Mutational analysis of a computed minibinder for a nuclease-related domain-containing protein from Bacillaceae

The surface covered by the binder was a largely nonpolar face of β-strands, flanked by the loop at the target's N-terminus, charged and nonpolar helix residues, and a basic loop. The target was the nuclease-related domain-containing protein from Bacillaceae, and the binder was a 66-residue minibinder. All structures were computed, and "superior" and "inferior" refer to predicted interface scores, not to measured affinities; whether any of these designs binds is unknown.

Target sequence: MIVKLRYEPEELKLLRCLQGRMRLSPKDYSYFLNLEKGFSGEQQFDQLLEQSSEEWIILNDLLFDYSNTLFQIDSLLITGDCIYIFEVKNYEGDFYIDQDRWYTAPSKNEVKNPLLQLQRSESLLRRLLHELRVKTPLKALLIFINLEFHLYQAAMNLPAIFPAQLNRFIDTLKMKSQPATKNHFVLPKS
Starting binder sequence: MKDLNEELLKEHIIESGGTKFQLIQFRDKETGEEFFKLIVKNDDSKYALPFAVTSDDPGRVKIKKL

The predicted pose of the binder on its target:
Amino acid sequence: MIVKLRYEPEELKLLRCLQGRMRLSPKDYSYFLNLEKGFSGEQQFDQLLEQSSEEWIILNDLLFDYSNTLFQIDSLLITGDCIYIFEVKNYEGDFYIDQDRWYTAPSKNEVKNPLLQLQRSESLLRRLLHELRVKTPLKALLIFINLEFHLYQAAMNLPAIFPAQLNRFIDTLKMKSQPATKNHFVLPKS
Amino acid sequence: MKDLNEELLKEHIIESGGTKFQLIQFRDKETGEEFFKLIVKNDDSKYALPFAVTSDDPGRVKIKKL
Repeated sequence: MIVKLRYEPEELKLLRCLQGRMRLSPKDYSYFLNLEKGFSGEQQFDQLLEQSSEEWIILNDLLFDYSNTLFQIDSLLITGDCIYIFEVKNYEGDFYIDQDRWYTAPSKNEVKNPLLQLQRSESLLRRLLHELRVKTPLKALLIFINLEFHLYQAAMNLPAIFPAQLNRFIDTLKMKSQPATKNHFVLPKS
Repeated sequence: MKDLNEELLKEHIIESGGTKFQLIQFRDKETGEEFFKLIVKNDDSKYALPFAVTSDDPGRVKIKKL
């Protein structure tokens, strides 16, 4: 198995350095904590995938440049039967959906709908895969990594994996993955 | 290797839905920087998706038909 590793974002490195040397404004400190939490959630999911199968291709933190359009994918997984893209969210606490809008339950503050970015990346990747003549099915999923997350009024067809489902999802991937060709030595051609 | 300045580190192959995916990890011999190349091969087509591995950038993926 080869894994393209995730990098700590440059902005997070810079903010951590500044936070250690000066007092950030409350707004900037909150932003720093959110970035750190997001990266931590992504790393937790990376570890879960990496422990799961040696047969898979795992590409983390990719920026595609396709048709003069940039789109980022947090995690890309190639199995023997499917290609997956994942968007990892480290949300904590209670949320609900009302008319495709997402809210925090206690405060009723609206948050950005996490499906919008995933759906855009999925659409662009489907176009790319079609150009590459790839017939492998593509699935796009939200991953809620935080055990303290709960979402009320989620439809059964929401393309999401909730914290209690993570282990079952990974086990399902292992069982559905058929052994593909095990050629460990193939020279690239130009 | 087709580039004299590239050292092959590792490769892995998976076949999925009739497509062959080959992920290659290599190192630039002068800079020591690591790179990836994802080769996507079907019966009638072959593409390369090269991307860099750096601590500072997610690596930009572009398409090259082979």

In the starting model, binder residues Ile14, Phe21, Leu23 and Phe51 covered a nonpolar area that included target residues Ile57, Leu59, Leu62 and Ile78. Binder Val61 paired through its backbone with target Leu63 and Asp65, and binder Arg60 formed a salt bridge with target Asp65. This was the first working design.

The first mutant carried H12E. His12, on the binder's first strand, lay against target Met1, Ile2 and Glu55, and its side chain hydrogen-bonded to the backbone of Glu55. The mutant was inferior by the score, and the working design was retained. Glu12 made only marginal contact with target Met1, Thr181, Lys182 and Asn183, while binder Lys10 lost its contact with Ile2. Repulsion between the new negative charge and the acidic Glu55 is a likely reason.

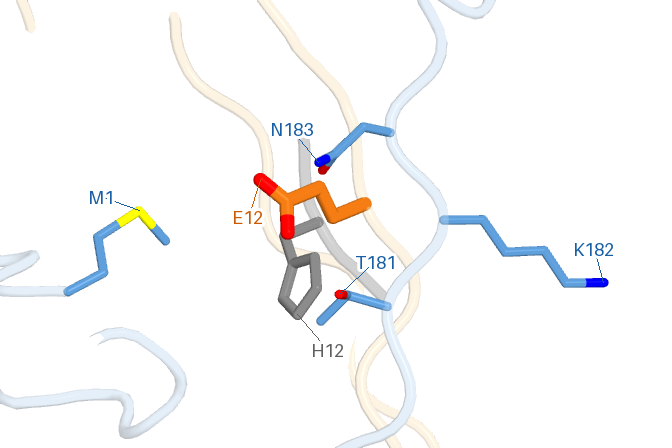
Close-up of H12E, with the old side chain in gray, the new one in orange and target residues Met1, Thr181, Lys182 and Asn183 in blue; the old binder is laid onto the new pose. The close-ups each come from a single predicted structure, whose polar contacts are dashed; the discussion ignores those that don't recur across predictions.

The next mutant carried Y47I. Tyr47, on the fourth strand, covered target Leu132 and hydrogen-bonded through its side chain to the backbone of Glu131. By the score, this mutant was far inferior to the working design, which stayed unchanged. Ile47 had no steady target contact, and binder Leu49 also came away from Leu132. The smaller side chain, lacking an aromatic ring, probably could not cover this site.

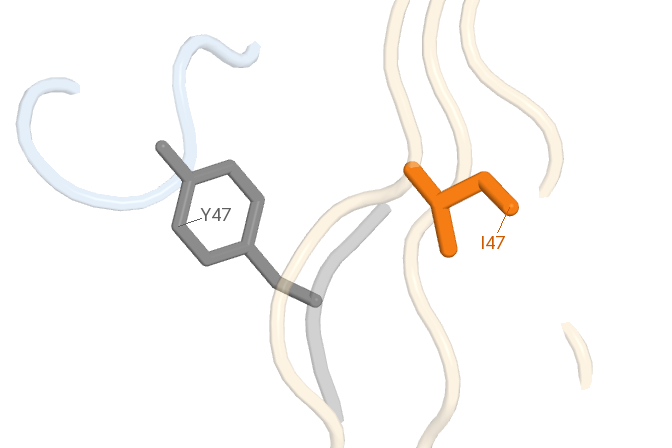
Close-up of Y47I, with the old binder laid onto the new pose and no target residue close enough to be drawn.

K10V/I13Y/K46Q was then tested. Lys10 rested on target Ile2, whereas Ile13 and Lys46 had no steady target contact. The score placed the triple mutant as inferior, so none of its mutations was kept. None of the three new residues held a steady contact, and binder Phe36 lost Ile2. Weaker coverage of Ile2 may have contributed, but the mutations were not separated.

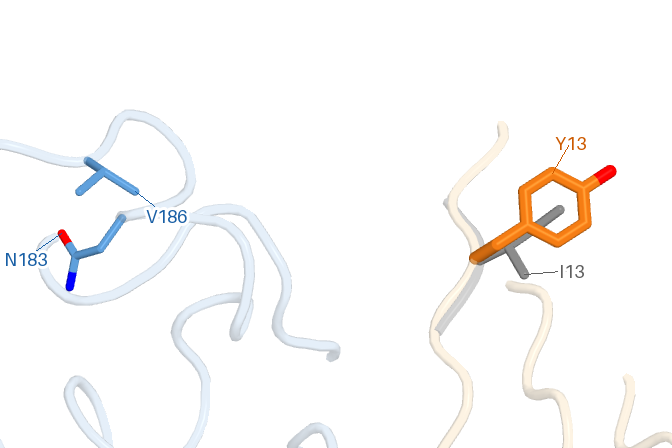
Close-up of I13Y, with target residues Asn183 and Val186 drawn.

Another mutant combined E11K/D44L/P58D. Glu11 only grazed target Ile2, Asp44 formed a salt bridge with target Arg133, and Pro58 sat against target Asp61 and Leu63. The combination was far inferior by the score and was not carried forward. The binder shifted: Lys11 and Asp58 had no steady contact, Leu44 met target Lys135, and binder Lys10 and His12 both left Ile2. A negative charge placed near Asp61 may have been unfavorable, although the separate effects are unknown.

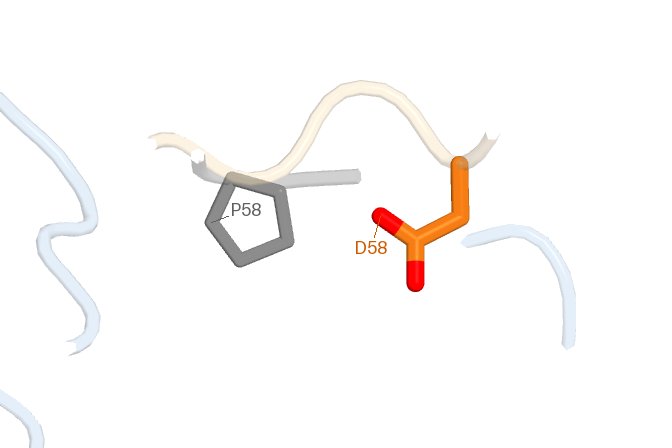
Close-up of P58D, with the old binder laid onto the new pose and no target residue close enough to be drawn.

S16G/R60K/L66A followed. The Ser16 side chain hydrogen-bonded to the backbone of target Thr79, its backbone hydrogen-bonded to Thr136, and the residue also touched Gly80. Arg60 formed the salt bridge with Asp65, and Leu66 had no steady contact. This mutant was far inferior by the score, leaving the working design in place. The model gave no reliable placement, so the new contacts could not be read. Glycine's lack of a hydroxyl may have mattered, but this was not isolated.

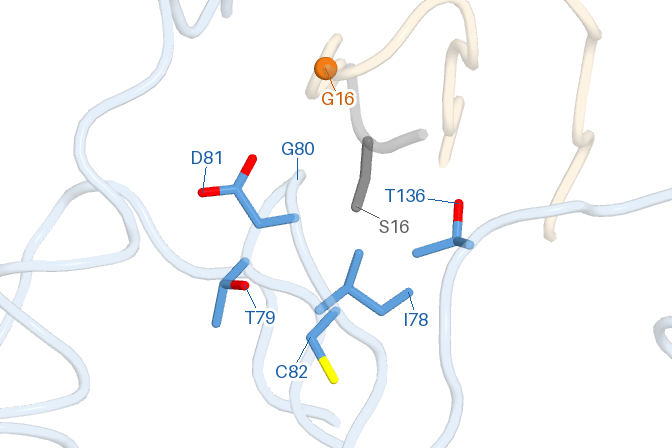
Close-up of S16G, with target residues Ile78, Thr79, Gly80, Asp81, Cys82 and Thr136 drawn.

The next mutant was K10A/I14V/G59A. Lys10 rested on target Ile2, Ile14 contacted Ile57, Ile78, Thr79 and Gly80, and Gly59 formed a backbone pair with Leu63. It was superior by the score, and all three mutations entered the working design. Ala10 kept Ile2, Val14 touched Trp56, Ile57, Ile78 and Thr79, and Ala59 paired through its backbone with both Asp61 and Leu63. The small nonpolar side chains appeared compatible with this surface, but their individual shares are unknown.

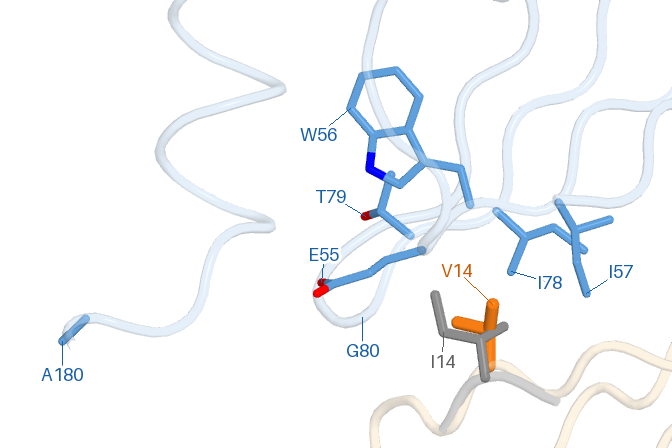
Close-up of I14V, with target residues Glu55, Trp56, Ile57, Ile78, Thr79, Gly80 and Ala180 drawn.

T54K was introduced into this design. Thr54, in the loop after the fourth strand, had no steady target contact. The mutant was superior by the score, and Lys54 was carried forward. The new side chain lay against target Tyr7. Lysine's greater length probably allowed it to reach a residue that threonine did not.

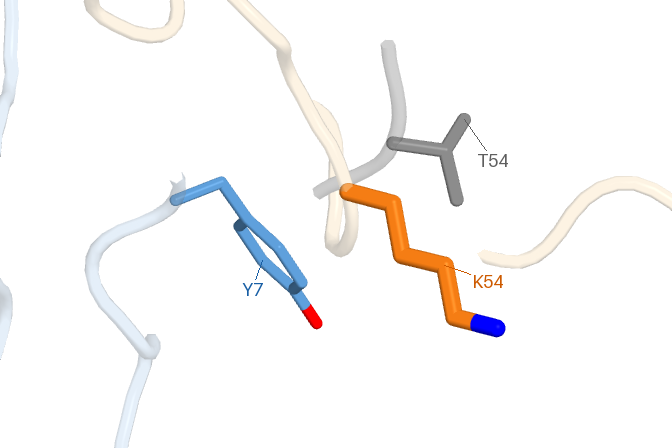
Close-up of T54K, with target residue Tyr7 drawn.

E11S was examined next. Glu11, on the first strand, made only slight contact with target Ile2. The mutant was equivalent to the working design by the score, and Glu11 was kept. Ser11 gained a backbone pair and a packing contact with target Phe185, while binder His12 lost a hydrogen bond to the backbone of Trp56. These changes may have offset each other.

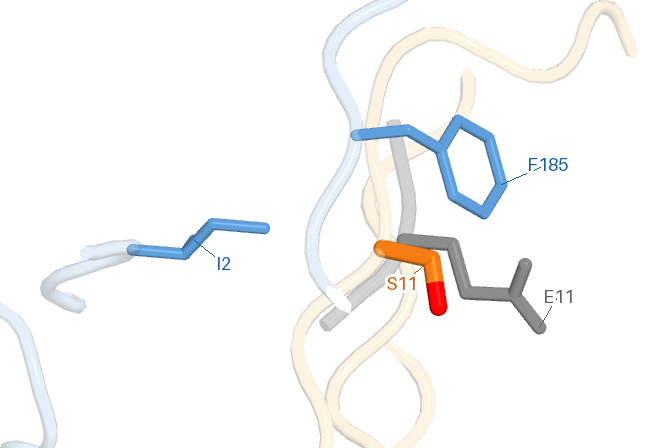
Close-up of E11S, with target residues Ile2 and Phe185 drawn.

L38I/R60H/K62F altered two strands and the loop near the binder's C-terminus. Leu38 grazed target Ile57, Leu59 and Ile78; Arg60 contacted Asp65 and formed a salt bridge with it; Lys62 also lay against Asp65. Judged by the score, the mutant was far inferior, and the mutations were discarded. Ile38 touched Leu59, His60 moved to Leu63, and Phe62 kept only a marginal contact with Asp65. Weaker charge pairing with Asp65 is a plausible reason, though the three changes were not tested apart.

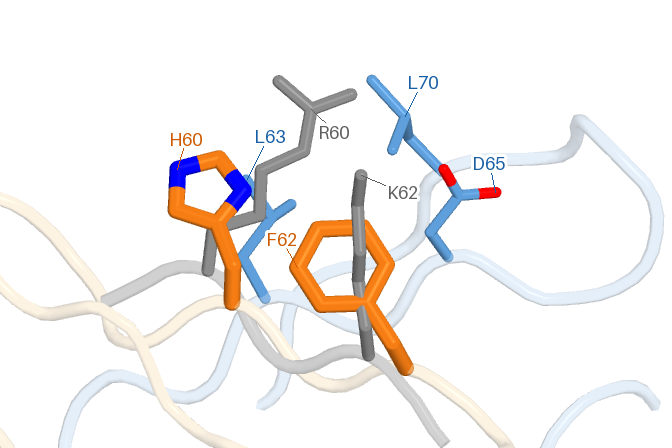
Close-up of R60H and K62F, with target residues Leu63, Asp65 and Leu70 drawn.

The next combination was V53N/D56I/R60Y. Val53 made slight contact with target Lys4 and Tyr7. Asp56 formed a salt bridge with Lys13 but also sat beside the like-charged Glu10, and Arg60 again paired with Asp65. The mutant was inferior by the score and did not replace the working design. Asn53 hydrogen-bonded to Tyr7, Ile56 had no steady contact, and Tyr60 hydrogen-bonded to Asp65. Tyrosine, being neutral, could not restore the salt bridge, which may explain part of the loss.

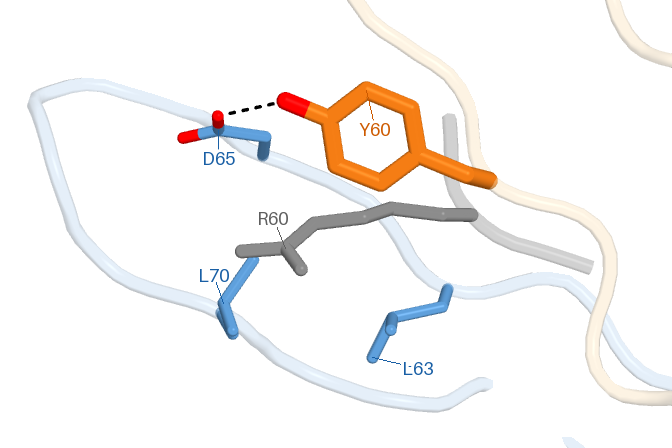
Close-up of R60Y, with target residues Leu63, Asp65 and Leu70 drawn.

G17A/F36L/Y47W was built on the same design. Gly17 grazed target Gly80, Lys135 and Thr136; Phe36 lay on Ile2 and Lys4; and Tyr47 covered Leu132 while hydrogen-bonding to the backbone of Glu131. This mutant too was inferior by the score, and the working design stood. Ala17 kept the same slight contacts, Leu36 held Lys4 but lost Ile2, and Trp47 covered Glu131 and Leu132 without the hydrogen bond. The smaller, nonaromatic Leu36 may have reduced coverage of Ile2, but the combination leaves this open.

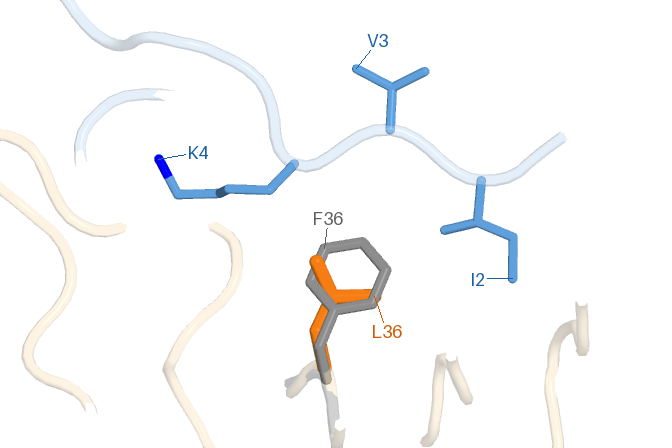
Close-up of F36L, with target residues Ile2, Val3 and Lys4 drawn.

H12E was then tried again, now in the presence of K10A/I14V/G59A and T54K. His12 touched target Met1, Ile2 and Glu55, and its side chain hydrogen-bonded to the backbone of Glu54 and Trp56. The mutant was far inferior by the score, so His12 remained. The binder shifted, Glu12 only skimmed Thr181, Lys182 and Phe185, and binder Val14 lost Trp56 and Ile78. As before, repulsion from the nearby target glutamates is the likely reason.

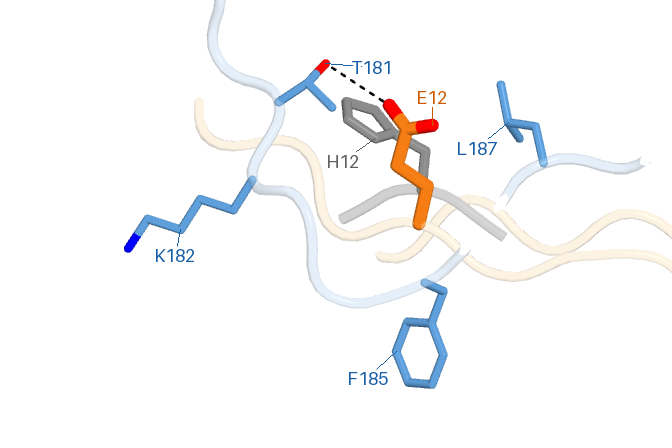
Close-up of H12E, with the old binder laid onto the new pose and target residues Thr181, Lys182, Phe185 and Leu187 drawn.

Y47W was also tested alone. Tyr47 still covered target Leu132 and hydrogen-bonded to the backbone of Glu131. The score showed the mutant to be equivalent, and Tyr47 was retained. Trp47 lost the hydrogen bond but lay against both Glu131 and Leu132. Its larger aromatic surface probably compensated, in contrast to Ile47.

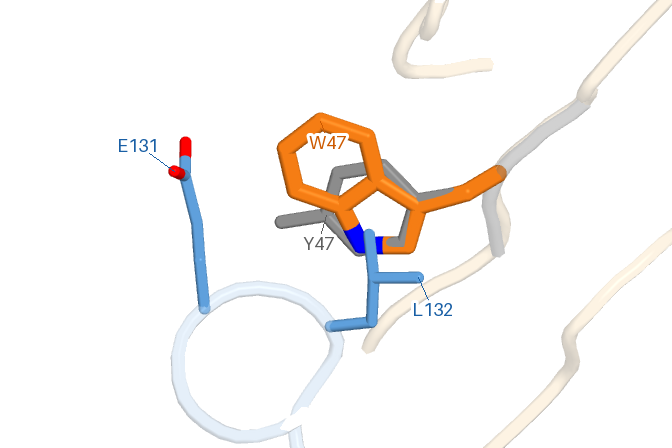
Close-up of Y47W, with target residues Glu131 and Leu132 drawn.

A10V/E15I/F51D came next. Ala10 rested on target Ile2, Glu15 grazed Gly80, and Phe51 covered Lys4, Leu59 and Leu62. The triple mutant was far inferior by the score, and the working design was unchanged. Its placement was not reliable enough for contacts to be read. A charged aspartate facing two leucines is a plausible cause, though it was not isolated.

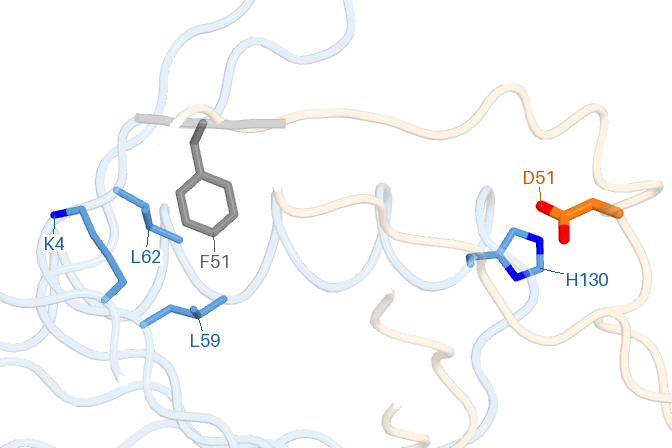
Close-up of F51D, with the variant laid onto the earlier design's pose and target residues Lys4, Leu59, Leu62 and His130 drawn.

N42A/V53A/D56N was assessed in the same way. The Asn42 side chain hydrogen-bonded to the backbone of target Leu132 and Arg133, Val53 grazed Lys4 and Tyr7, and Asp56 lay between the attraction of Lys13 and the repulsion of Glu10. The mutant was superior by the score, and all three mutations were adopted. Ala42 still touched Arg133, Ala53 kept its slight contacts, and the Asn56 side chain hydrogen-bonded to the backbone of Glu8 while contacting Pro9 and Glu10. Relief of the like-charge contact with Glu10 may have helped, but the three effects were not separated.

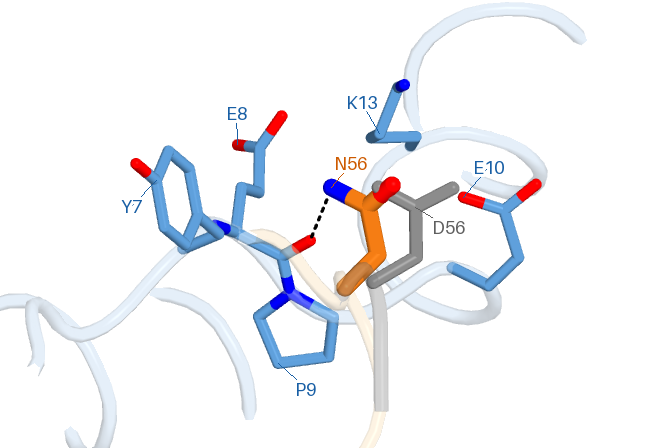
Close-up of D56N, with target residues Tyr7, Glu8, Pro9, Glu10 and Lys13 drawn.

This last mutant was the best design overall and was far superior to the starting design by the score. It carried K10A/I14V/N42A/V53A/T54K/D56N/G59A.

Final binder sequence: MKDLNEELLAEHIVESGGTKFQLIQFRDKETGEEFFKLIVKADDSKYALPFAAKSNDPARVKIKKL

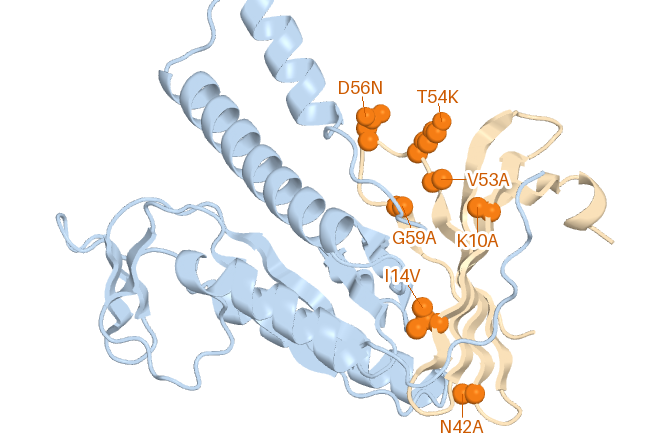
The whole final complex, with the target in pale blue, the binder in pale orange and the side chains that differ from the start as orange spheres.

For this target, the predictions favored a nonpolar binder center framed by selected polar contacts. Phe21, Leu23 and Phe51 covered the target's nonpolar strands, and Val14 was compatible with the same area. The one replacement of Phe51, by aspartate, occurred in a far inferior combination. Position 47 favored a broad aromatic side chain over Leu132: tyrosine and tryptophan were equivalent, whereas isoleucine was far inferior.

At the edges, His12 was favored beside Glu54 and Glu55, and glutamate there was unfavorable in both backgrounds. Arg60 suited Asp65; lysine, histidine and tyrosine at that position all appeared in inferior combinations, so the preference is suggestive rather than proven. Lys54, tested alone, was favored beside Tyr7. Asn56 suited the stretch from Glu8 to Glu10, and Ala10 and Ala59 were compatible with close contact, but these three were adopted only within combinations. Ser16 and the backbone pairing of residues 59 and 61 also appeared worth keeping. The predictions advise against adding negative charge near the target's glutamates, placing charge against its leucines, or giving up aromatic cover at Leu132.